Client: The target is a type II toxin-antitoxin system RelE/ParE family toxin from Campylobacterales.

Target sequence: MVWNVEFVNEKAKSEFVELPQELLARGTRIIELLERKGNAVGEPHTKNIGDGLFEIRIKASNRIARSIYCYEVNKRIIVLLTFIKKSNKIPKNMLDLAKIKGF

Starting minibinder: EDEEDIVEVEYDPSDPAEAERLRRFAYLALILFQDEFSEEEINFIKRNALAMRFNKRTLIASIRFRDEDGEEVVVRMKVDPDFLDLLRALQ

This is the structural model for those sequences.
């Protein structure tokens, strides 16, 4: 049984394929798991993050990349974006962030 | 001629699908700004989101949400042009 993994646009594809080599290799293996198992993959490789969105967690050394994806009809998985998680060393006040992040 | 550069995602509290769509789009707009928002902040904003607007000309996405004190607050961010693709794909 095969699921089709697609990218929503060229930017989403570029974000993924341009990951550093170690992250790209691990991410590609998780995509291969998704192609075979779809929604049966689960943690630790994928997680339901709610609202119809899922994430692929790609860990290598001290870096984490995340790909956000959704499911469509006919066993299609659509990758929406990919990014490397940055360290959040100091939590910020929610109110201060919301009021000063105009642009 | 009427030219609309704004895509607005409206929240209807009686329609769970529209609320889910608003939270989904708010999340996708915010997650790209990791230097500005922690995951906890992103989840709080999306869960309390009231409306979202996207201006195709300026590329500014705006999320109006209710803060912990019950006040309405707007956060604005300039997103990539491809954000419209996400809006159209996920409706």
């Amino acid at each position: 049984m095969v699921w089709n993994v697609e990218f929503v646009n060229e930017k989403a594809k570029s974000e993924f394929v341009e990951l550093p080599q170690e992250l790209l290799a691990r991410g590609t293996r998780i995509i291969e798991l998704l192609e075979r198992k779809g929604n049966a993959v689960g943690e630790p490789h994928t997680k339901n993050i709610g609202d119809g969105l899922f994430e692929i967690r790609i860990k290598a050394s001290n870096r984490i990349a995340r790909s956000i994806y959704c499911y469509e009809v006919n066993k299609r998985i659509i990758v929406l974006l990919t990014f490397i998680k940055k360290s959040n060393k100091i939590p910020k006040n929610m109110l201060d962030l919301a009021k000063i992040k105009g642009f | 001629e009427d030219e609309e550069d704004i895509v607005e995602v409206e929240y209807d509290p009686s329609d769970p699908a529209e609320a889910e769509r608003l939270r989904r789009f708010a999340y996708l707009a915010l997650i790209l700004f990791q230097d500005e928002f922690s995951e906890e902040e992103i989840n709080f904003i999306k869960r309390n989101a009231l409306a979202m607007r996207f201006n195709k000309r300026t590329l500014i996405a705006s999320i109006r949400f209710r803060d912990e004190d019950g006040e309405e607050v707007v956060v604005r961010m300039k997103v990539d042009p491809d954000f419209l693709d996400l809006l159209r794909a996920l409706q």

Consultant: Every structure and effect discussed here comes from prediction, not measurement.

Client: What does Gln34→Arg + Glu39→Ser + Ile60→Thr do to the starting binder?

Consultant: It is predicted to impair binding, so we keep the start. Binder loop residue Gln34 hydrogen-bonds to the backbone of target Ile84 and Lys86; arginine retains only the packing against target Phe83. Ser39 gives up glutamate's salt bridges to target Arg66 and Lys85, while position 60 makes no lasting contact. Either polar loss could be responsible.

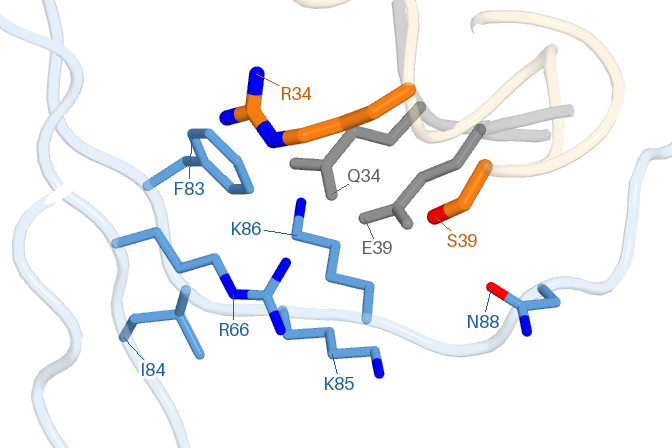
Gln34→Arg + Glu39→Ser with target Arg66, Phe83, Lys85 and Lys86; old side chains are gray, new ones orange and target residues blue. Each close-up shows one of several predicted models, with close polar atoms joined by dashes; the text goes by what most predictions agree on, which may be fewer bonds.

Client: What about Val73→Arg, in strand 4?

Consultant: The modelled interface improves, making this the best design so far. Valine rests against target Lys99, whereas arginine rests against neighbouring Ala98. No salt bridge appears, and the contacts don't explain the gain.

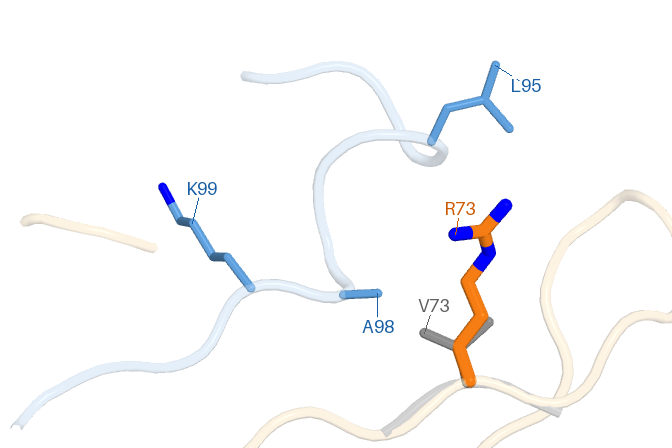
Val73→Arg with target Leu95, Ala98 and Lys99.

Client: Building on that, how does Phe33→Glu + Asp35→Tyr + Phe37→Ala fare?

Consultant: This step is expected to reduce affinity and is dropped. The binder adopts a different pose, with its Glu33 pairing with target Arg66 but also approaching negatively charged Glu55. The same binder loop loses Asp35's salt bridge to target Lys86 and Phe37's packing against target Leu97 and Lys101. These costs may outweigh the new pairing.

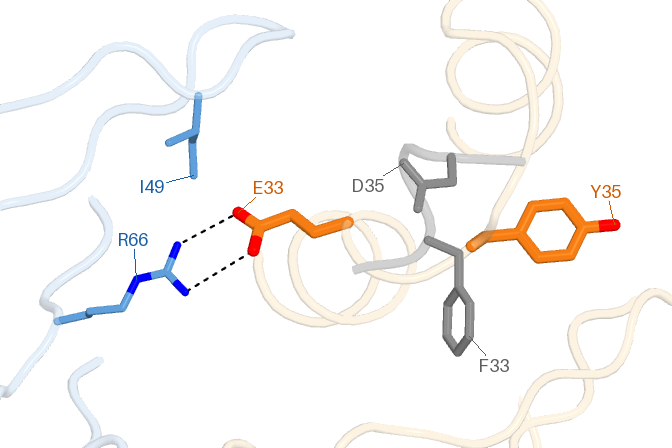
Asp35→Tyr + Phe33→Glu with target Ile49 and Arg66, the old binder overlaid on the new pose.

Client: And Asp85→Ser, in helix 3?

Consultant: It is predicted to be strongly deleterious, so aspartate stays. Its hydrogen bond to target Asn9 disappears, perhaps because serine is too short. The pose also shifts, breaking the salt bridge between binder Asp35 and target Lys86, which suggests Asp85 helps position the whole binder.

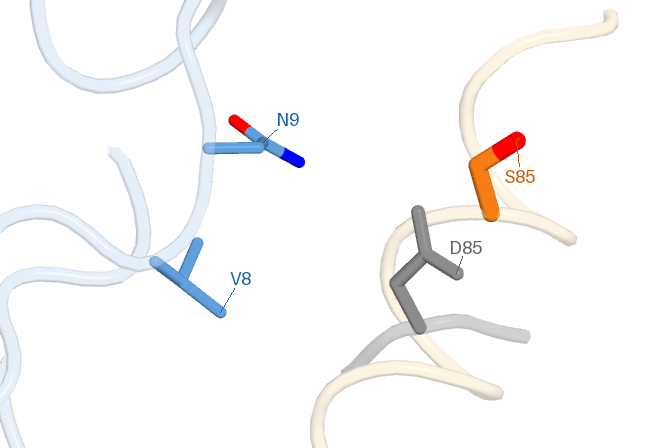
Asp85→Ser with target Val8 and Asn9.

Client: What happens with Glu20→Arg, in helix 1?

Consultant: The edit is predicted to be neutral and isn't adopted. Glutamate sits against the like-charged target Asp51. Arginine removes that mismatch and keeps the contact but forms no salt bridge, so charge here seems to matter little.

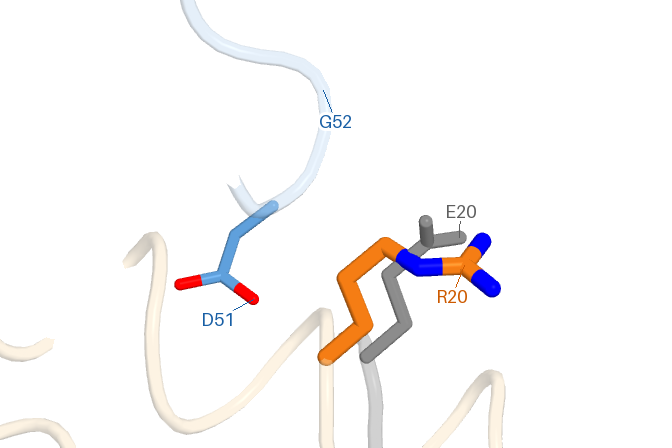
Glu20→Arg with target Asp51 and Gly52.

Client: How about Lys46→Arg, in helix 2?

Consultant: The modelled interface deteriorates, and lysine remains. Arginine preserves the salt bridge to target Asp51 and adds hydrogen bonds to the target backbone at Ile49 and Gly50. However, the binder shifts, and its Asp80 and Asp85 lose their polar links to target Lys11 and Asn9. The local gain apparently costs more elsewhere.

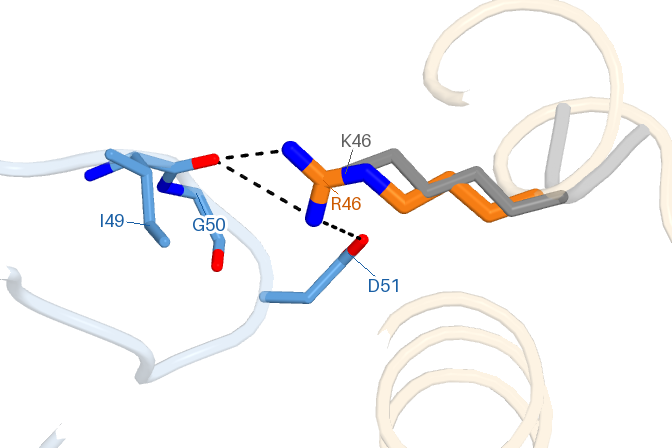
Lys46→Arg with target Ile49, Gly50 and Asp51.

Client: What follows from Glu20→Asp + Arg73→Glu + Leu86→Phe?

Consultant: The combination is expected to reduce affinity sharply and is discarded. Binder Asp20 still faces the like charge of target Asp51, and Glu73 only grazes target Ala98. In helix 3, Phe86 extends leucine's contact with target Leu80 to Val8 and Leu81, but the pose moves and binder Leu32 and Leu90 lose packing on that patch. Crowding is plausible, though no edit is isolated.

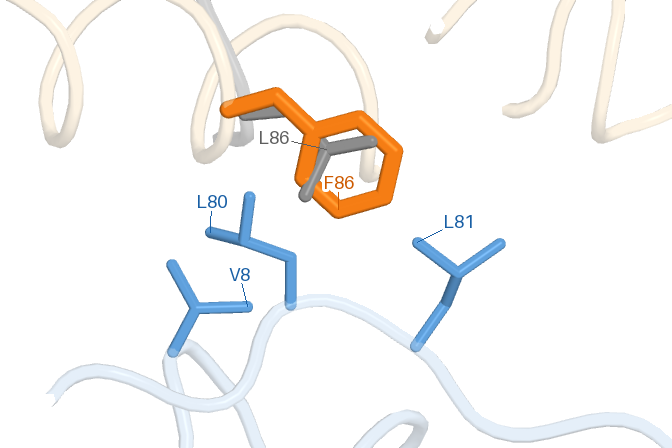
Leu86→Phe with target Val8, Leu80 and Leu81.

Client: And Phe37→Ile + Phe44→His + Lys78→Gly?

Consultant: These are predicted to impair binding severely, so none is kept. Binder position 37 trades target Leu97 and Lys101 for Met94 and Leu95, while His44 loses phenylalanine's contact with target Met94. Position 78 has no stable partner, though glycine could loosen its strand. The binder also shifts and loses its hydrogen bond to target Asn9, leaving several possible causes.

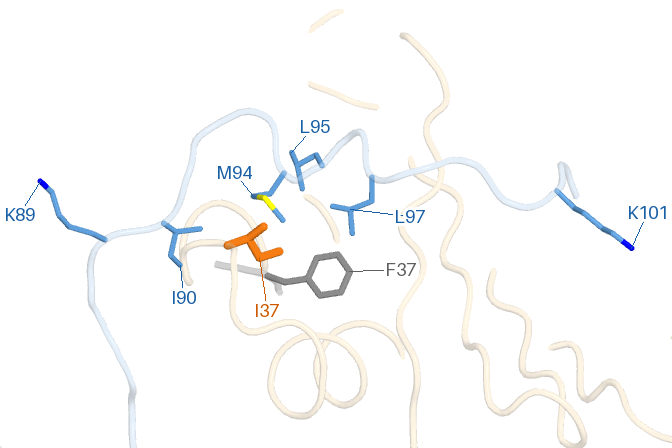
Phe37→Ile with target Met94, Leu95, Leu97 and Lys101.

Client: What does Val7→Ile + Glu20→Ala + Asp69→Asn give?

Consultant: It is expected to enhance affinity, and all three join Arg73 in the best design so far. Binder Ala20 touches target Asp51 without charge repulsion, although binder Lys46 loses its salt bridge there. Positions 7 and 69 have no persistent target contacts. Since arginine at 20 also removed the repulsion without benefit, the source of the gain is unclear.

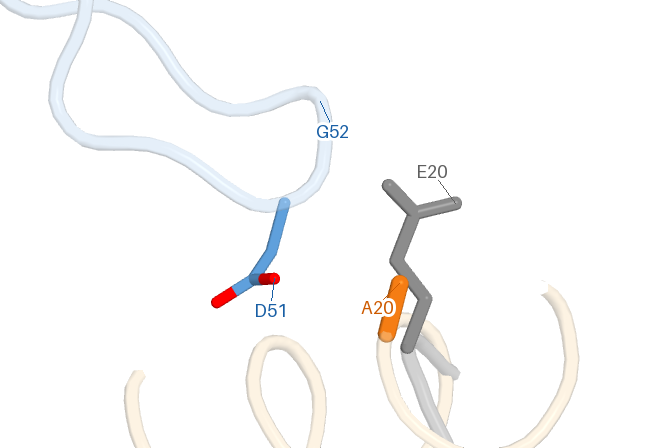
Glu20→Ala with target Asp51 and Gly52.

Client: What about Phe37→Leu alone?

Consultant: The modelled interface deteriorates greatly, so phenylalanine stays. In this design it has no lasting target contact, while leucine reaches target Leu95. Yet binder Gln34 and Asp35 lose their packing against target Phe83 and Lys86. The aromatic ring may support the loop shape that presents those neighbours.

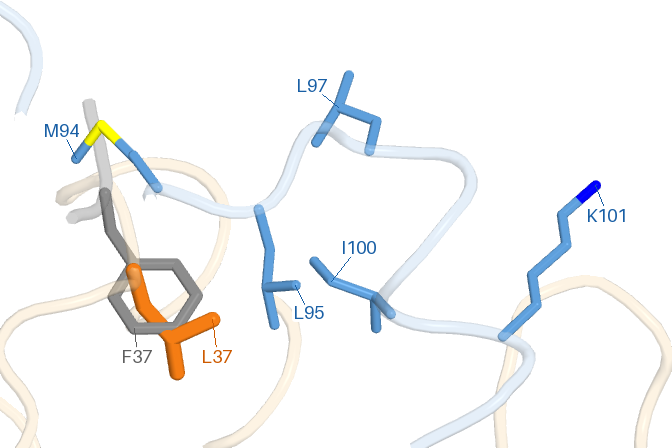
Phe37→Leu with target Met94, Leu95 and Leu97.

Client: Does Lys78→Arg change anything?

Consultant: Affinity is expected to stay about the same, and the edit is set aside. Both side chains are positive, and neither engages the target consistently from strand 4.

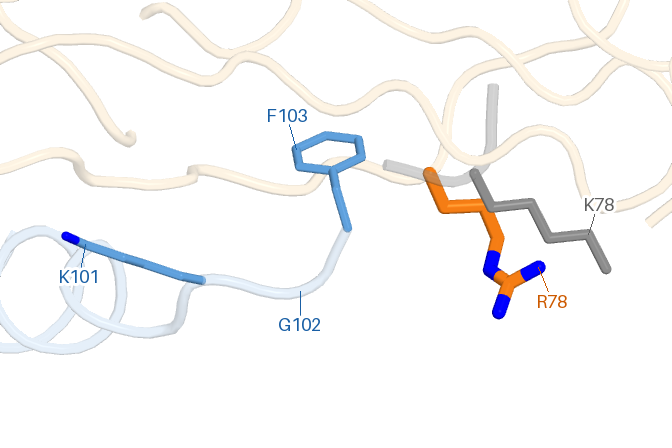
Lys78→Arg with target Lys101, Gly102 and Phe103.

Client: How does Asp35→Glu + Ser38→Thr + Glu41→Tyr compare?

Consultant: It is predicted to be deleterious and isn't retained. Binder Thr38 and Tyr41 replace glancing contacts with packing against target Lys89 and Met94, respectively. But Glu35 only brushes target Lys86, and in the shifted pose binder Glu39 loses its salt bridge to target Lys85. Preserving charge at 35 may not preserve fit, although the other edits could be responsible.

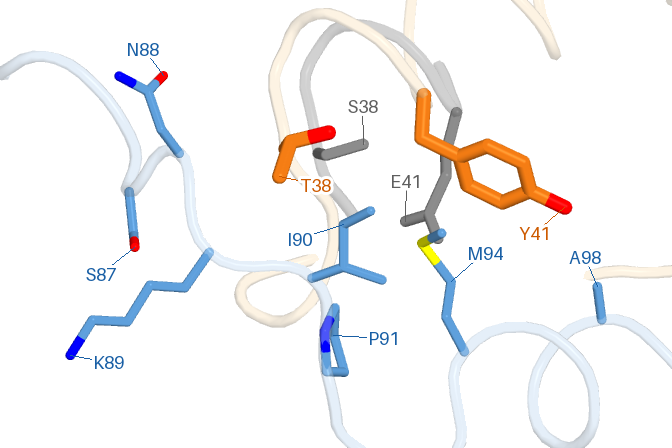
Glu41→Tyr + Ser38→Thr with target Lys89, Pro91 and Met94.

Client: And Glu40→Lys, in helix 2?

Consultant: This charge reversal is predicted to be neutral, so glutamate remains. Neither residue holds a target contact, which fits the outcome, though binder Asp85 loses its packing against target Asn9.

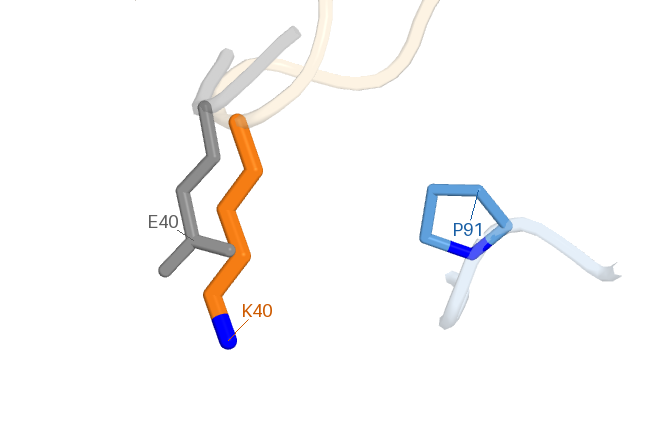
Glu40→Lys with target Pro91.

Client: What comes of Leu32→Tyr + Phe33→Gln + Asp35→Tyr?

Consultant: The step is predicted to impair binding and is dropped. Binder Tyr32 loses leucine's faint contact with target Leu81, and position 33 still has no partner. Tyr35 skims the target loop around Lys86, where aspartate sat snugly. The large rings seem to find no useful seat.

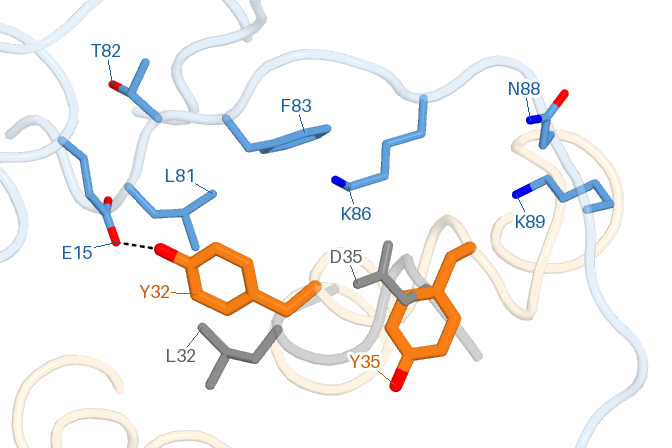
Asp35→Tyr + Leu32→Tyr with target Leu81, Phe83 and Lys86.

Client: How about Glu41→Asp + Met77→Asp + Asp85→Ser?

Consultant: Together they are expected to reduce affinity, leaving the best design so far unchanged. The pose shifts and binder Asp41 gains contact with target Met94, but Ser85 again lacks the hydrogen bond to target Asn9. Position 77 engages the target in neither form. The earlier single edit makes Ser85 a likely contributor.

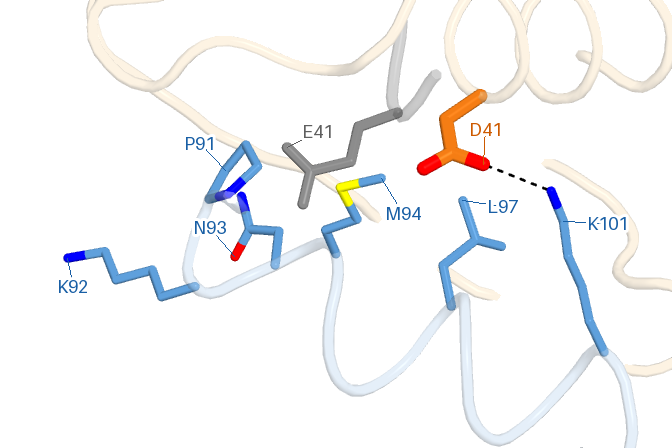
Glu41→Asp with target Pro91, Met94 and Leu97.

Client: What does Phe25→Trp + Tyr27→Phe + Val79→Gln do?

Consultant: It is predicted to improve binding and becomes the best design so far. In helix 1, Phe27 keeps tyrosine's contacts with target Ile49, Leu53 and Ile68, a hydrophobic patch that may suit a ring without a hydroxyl. Positions 25 and 79 make no sustained target contact. Elsewhere, binder Leu32 settles against target Leu81 and Phe83, and binder Gln34 gains a hydrogen bond to the target backbone at Lys86. No single edit can take the credit.

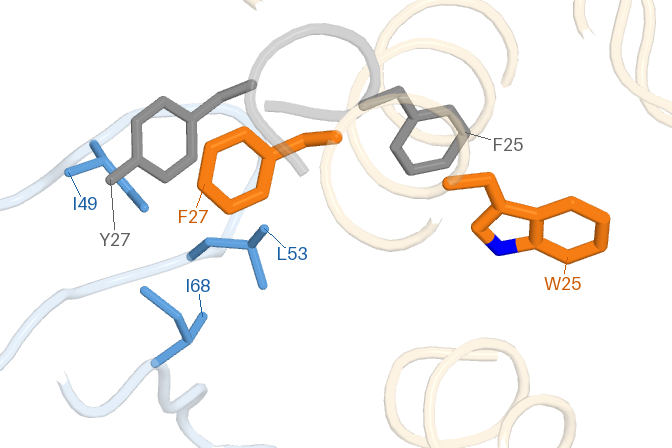
Tyr27→Phe + Phe25→Trp with target Ile49, Leu53 and Ile68.

Client: And the loop edit Glu36→Gln?

Consultant: It is predicted to be neutral and isn't carried forward. The pose moves, but the side chain merely exchanges a marginal contact with target Lys89 for similarly light ones with Lys92 and Leu97.

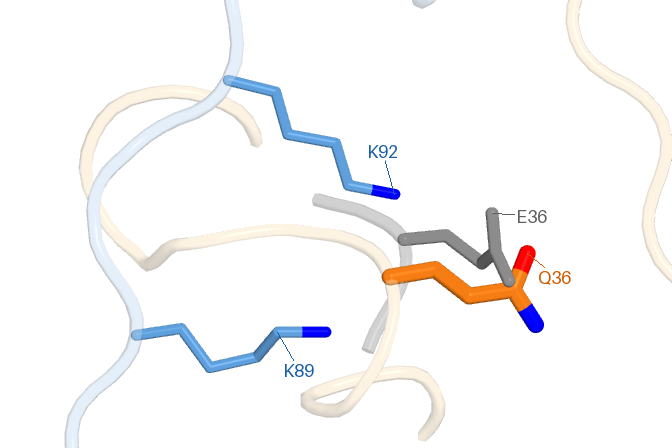
Glu36→Gln with target Lys89 and Lys92.

Client: What happens with Leu32→Gln + Lys46→Arg + Ser62→Ala?

Consultant: The modelled interface deteriorates, so these are discarded. Binder Gln32 keeps contact with target Leu81 but loses Phe83, placing a polar group on a hydrophobic surface. Binder Arg46 bonds to target Asp51 and the backbone of Ile49, which lysine hardly reaches here, while binder Leu28 leaves target Leu53. Position 62 stays unengaged. Arg46 was unfavorable alone, so Gln32 need not be the cause.

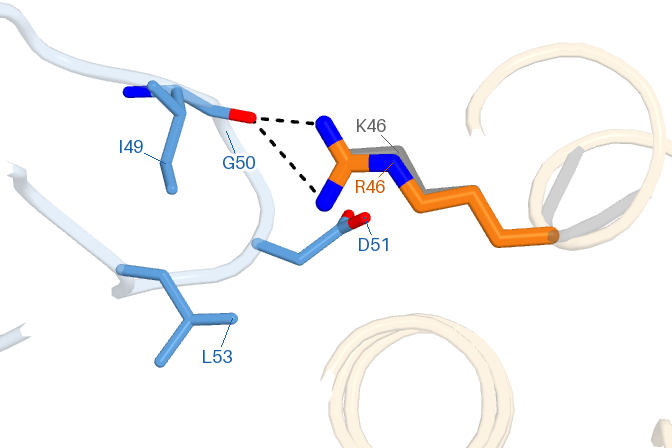
Lys46→Arg with target Ile49, Asp51 and Leu53, the old binder overlaid on the new pose.

Client: Which design is best overall?

Consultant: The one carrying Val7→Ile + Glu20→Ala + Phe25→Trp + Tyr27→Phe + Asp69→Asn + Val73→Arg + Val79→Gln. It is predicted to bind far better than the start, with a confidently modelled interface.

Final sequence: EDEEDIIEVEYDPSDPAEAARLRRWAFLALILFQDEFSEEEINFIKRNALAMRFNKRTLIASIRFRDENGEERVVRMKQDPDFLDLLRALQ

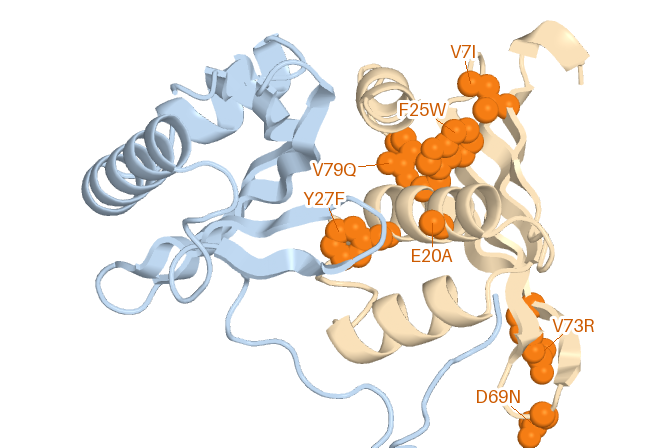
The final complex, with the target pale blue, the binder pale orange and side chains that differ from the start as orange spheres.

Client: What does this target want from a binder?

Consultant: The predictions favor a hydrophobic centre. Binder Phe27 covers target Ile49, Leu53 and Ile68, helped at Leu53 by binder Leu28. Binder Ile31 and Leu32 cover target Leu81 and Phe83, while binder Leu86 and Leu90 meet target Leu80 and Cys70.

Around that centre, they favor well-placed polar groups: binder Arg23 and Arg24 at target Asp51, Gln34 along the target backbone, and acidic Asp35, Glu39 and Asp80 opposite target Lys86, Arg66 and Lys11, respectively. Single edits argue most strongly for keeping binder Asp85, which hydrogen-bonds to target Asn9, and aromatic Phe37, whose role may be structural. The substitutions tried alone at binder positions 36, 40 and 78 appear tolerated.

The predictions disfavor serine at 85, smaller side chains at 37, arginine at 46 and, on evidence from combined edits, replacing Leu32 or Asp35. They also argue against adding local contacts at the expense of established ones elsewhere on the interface.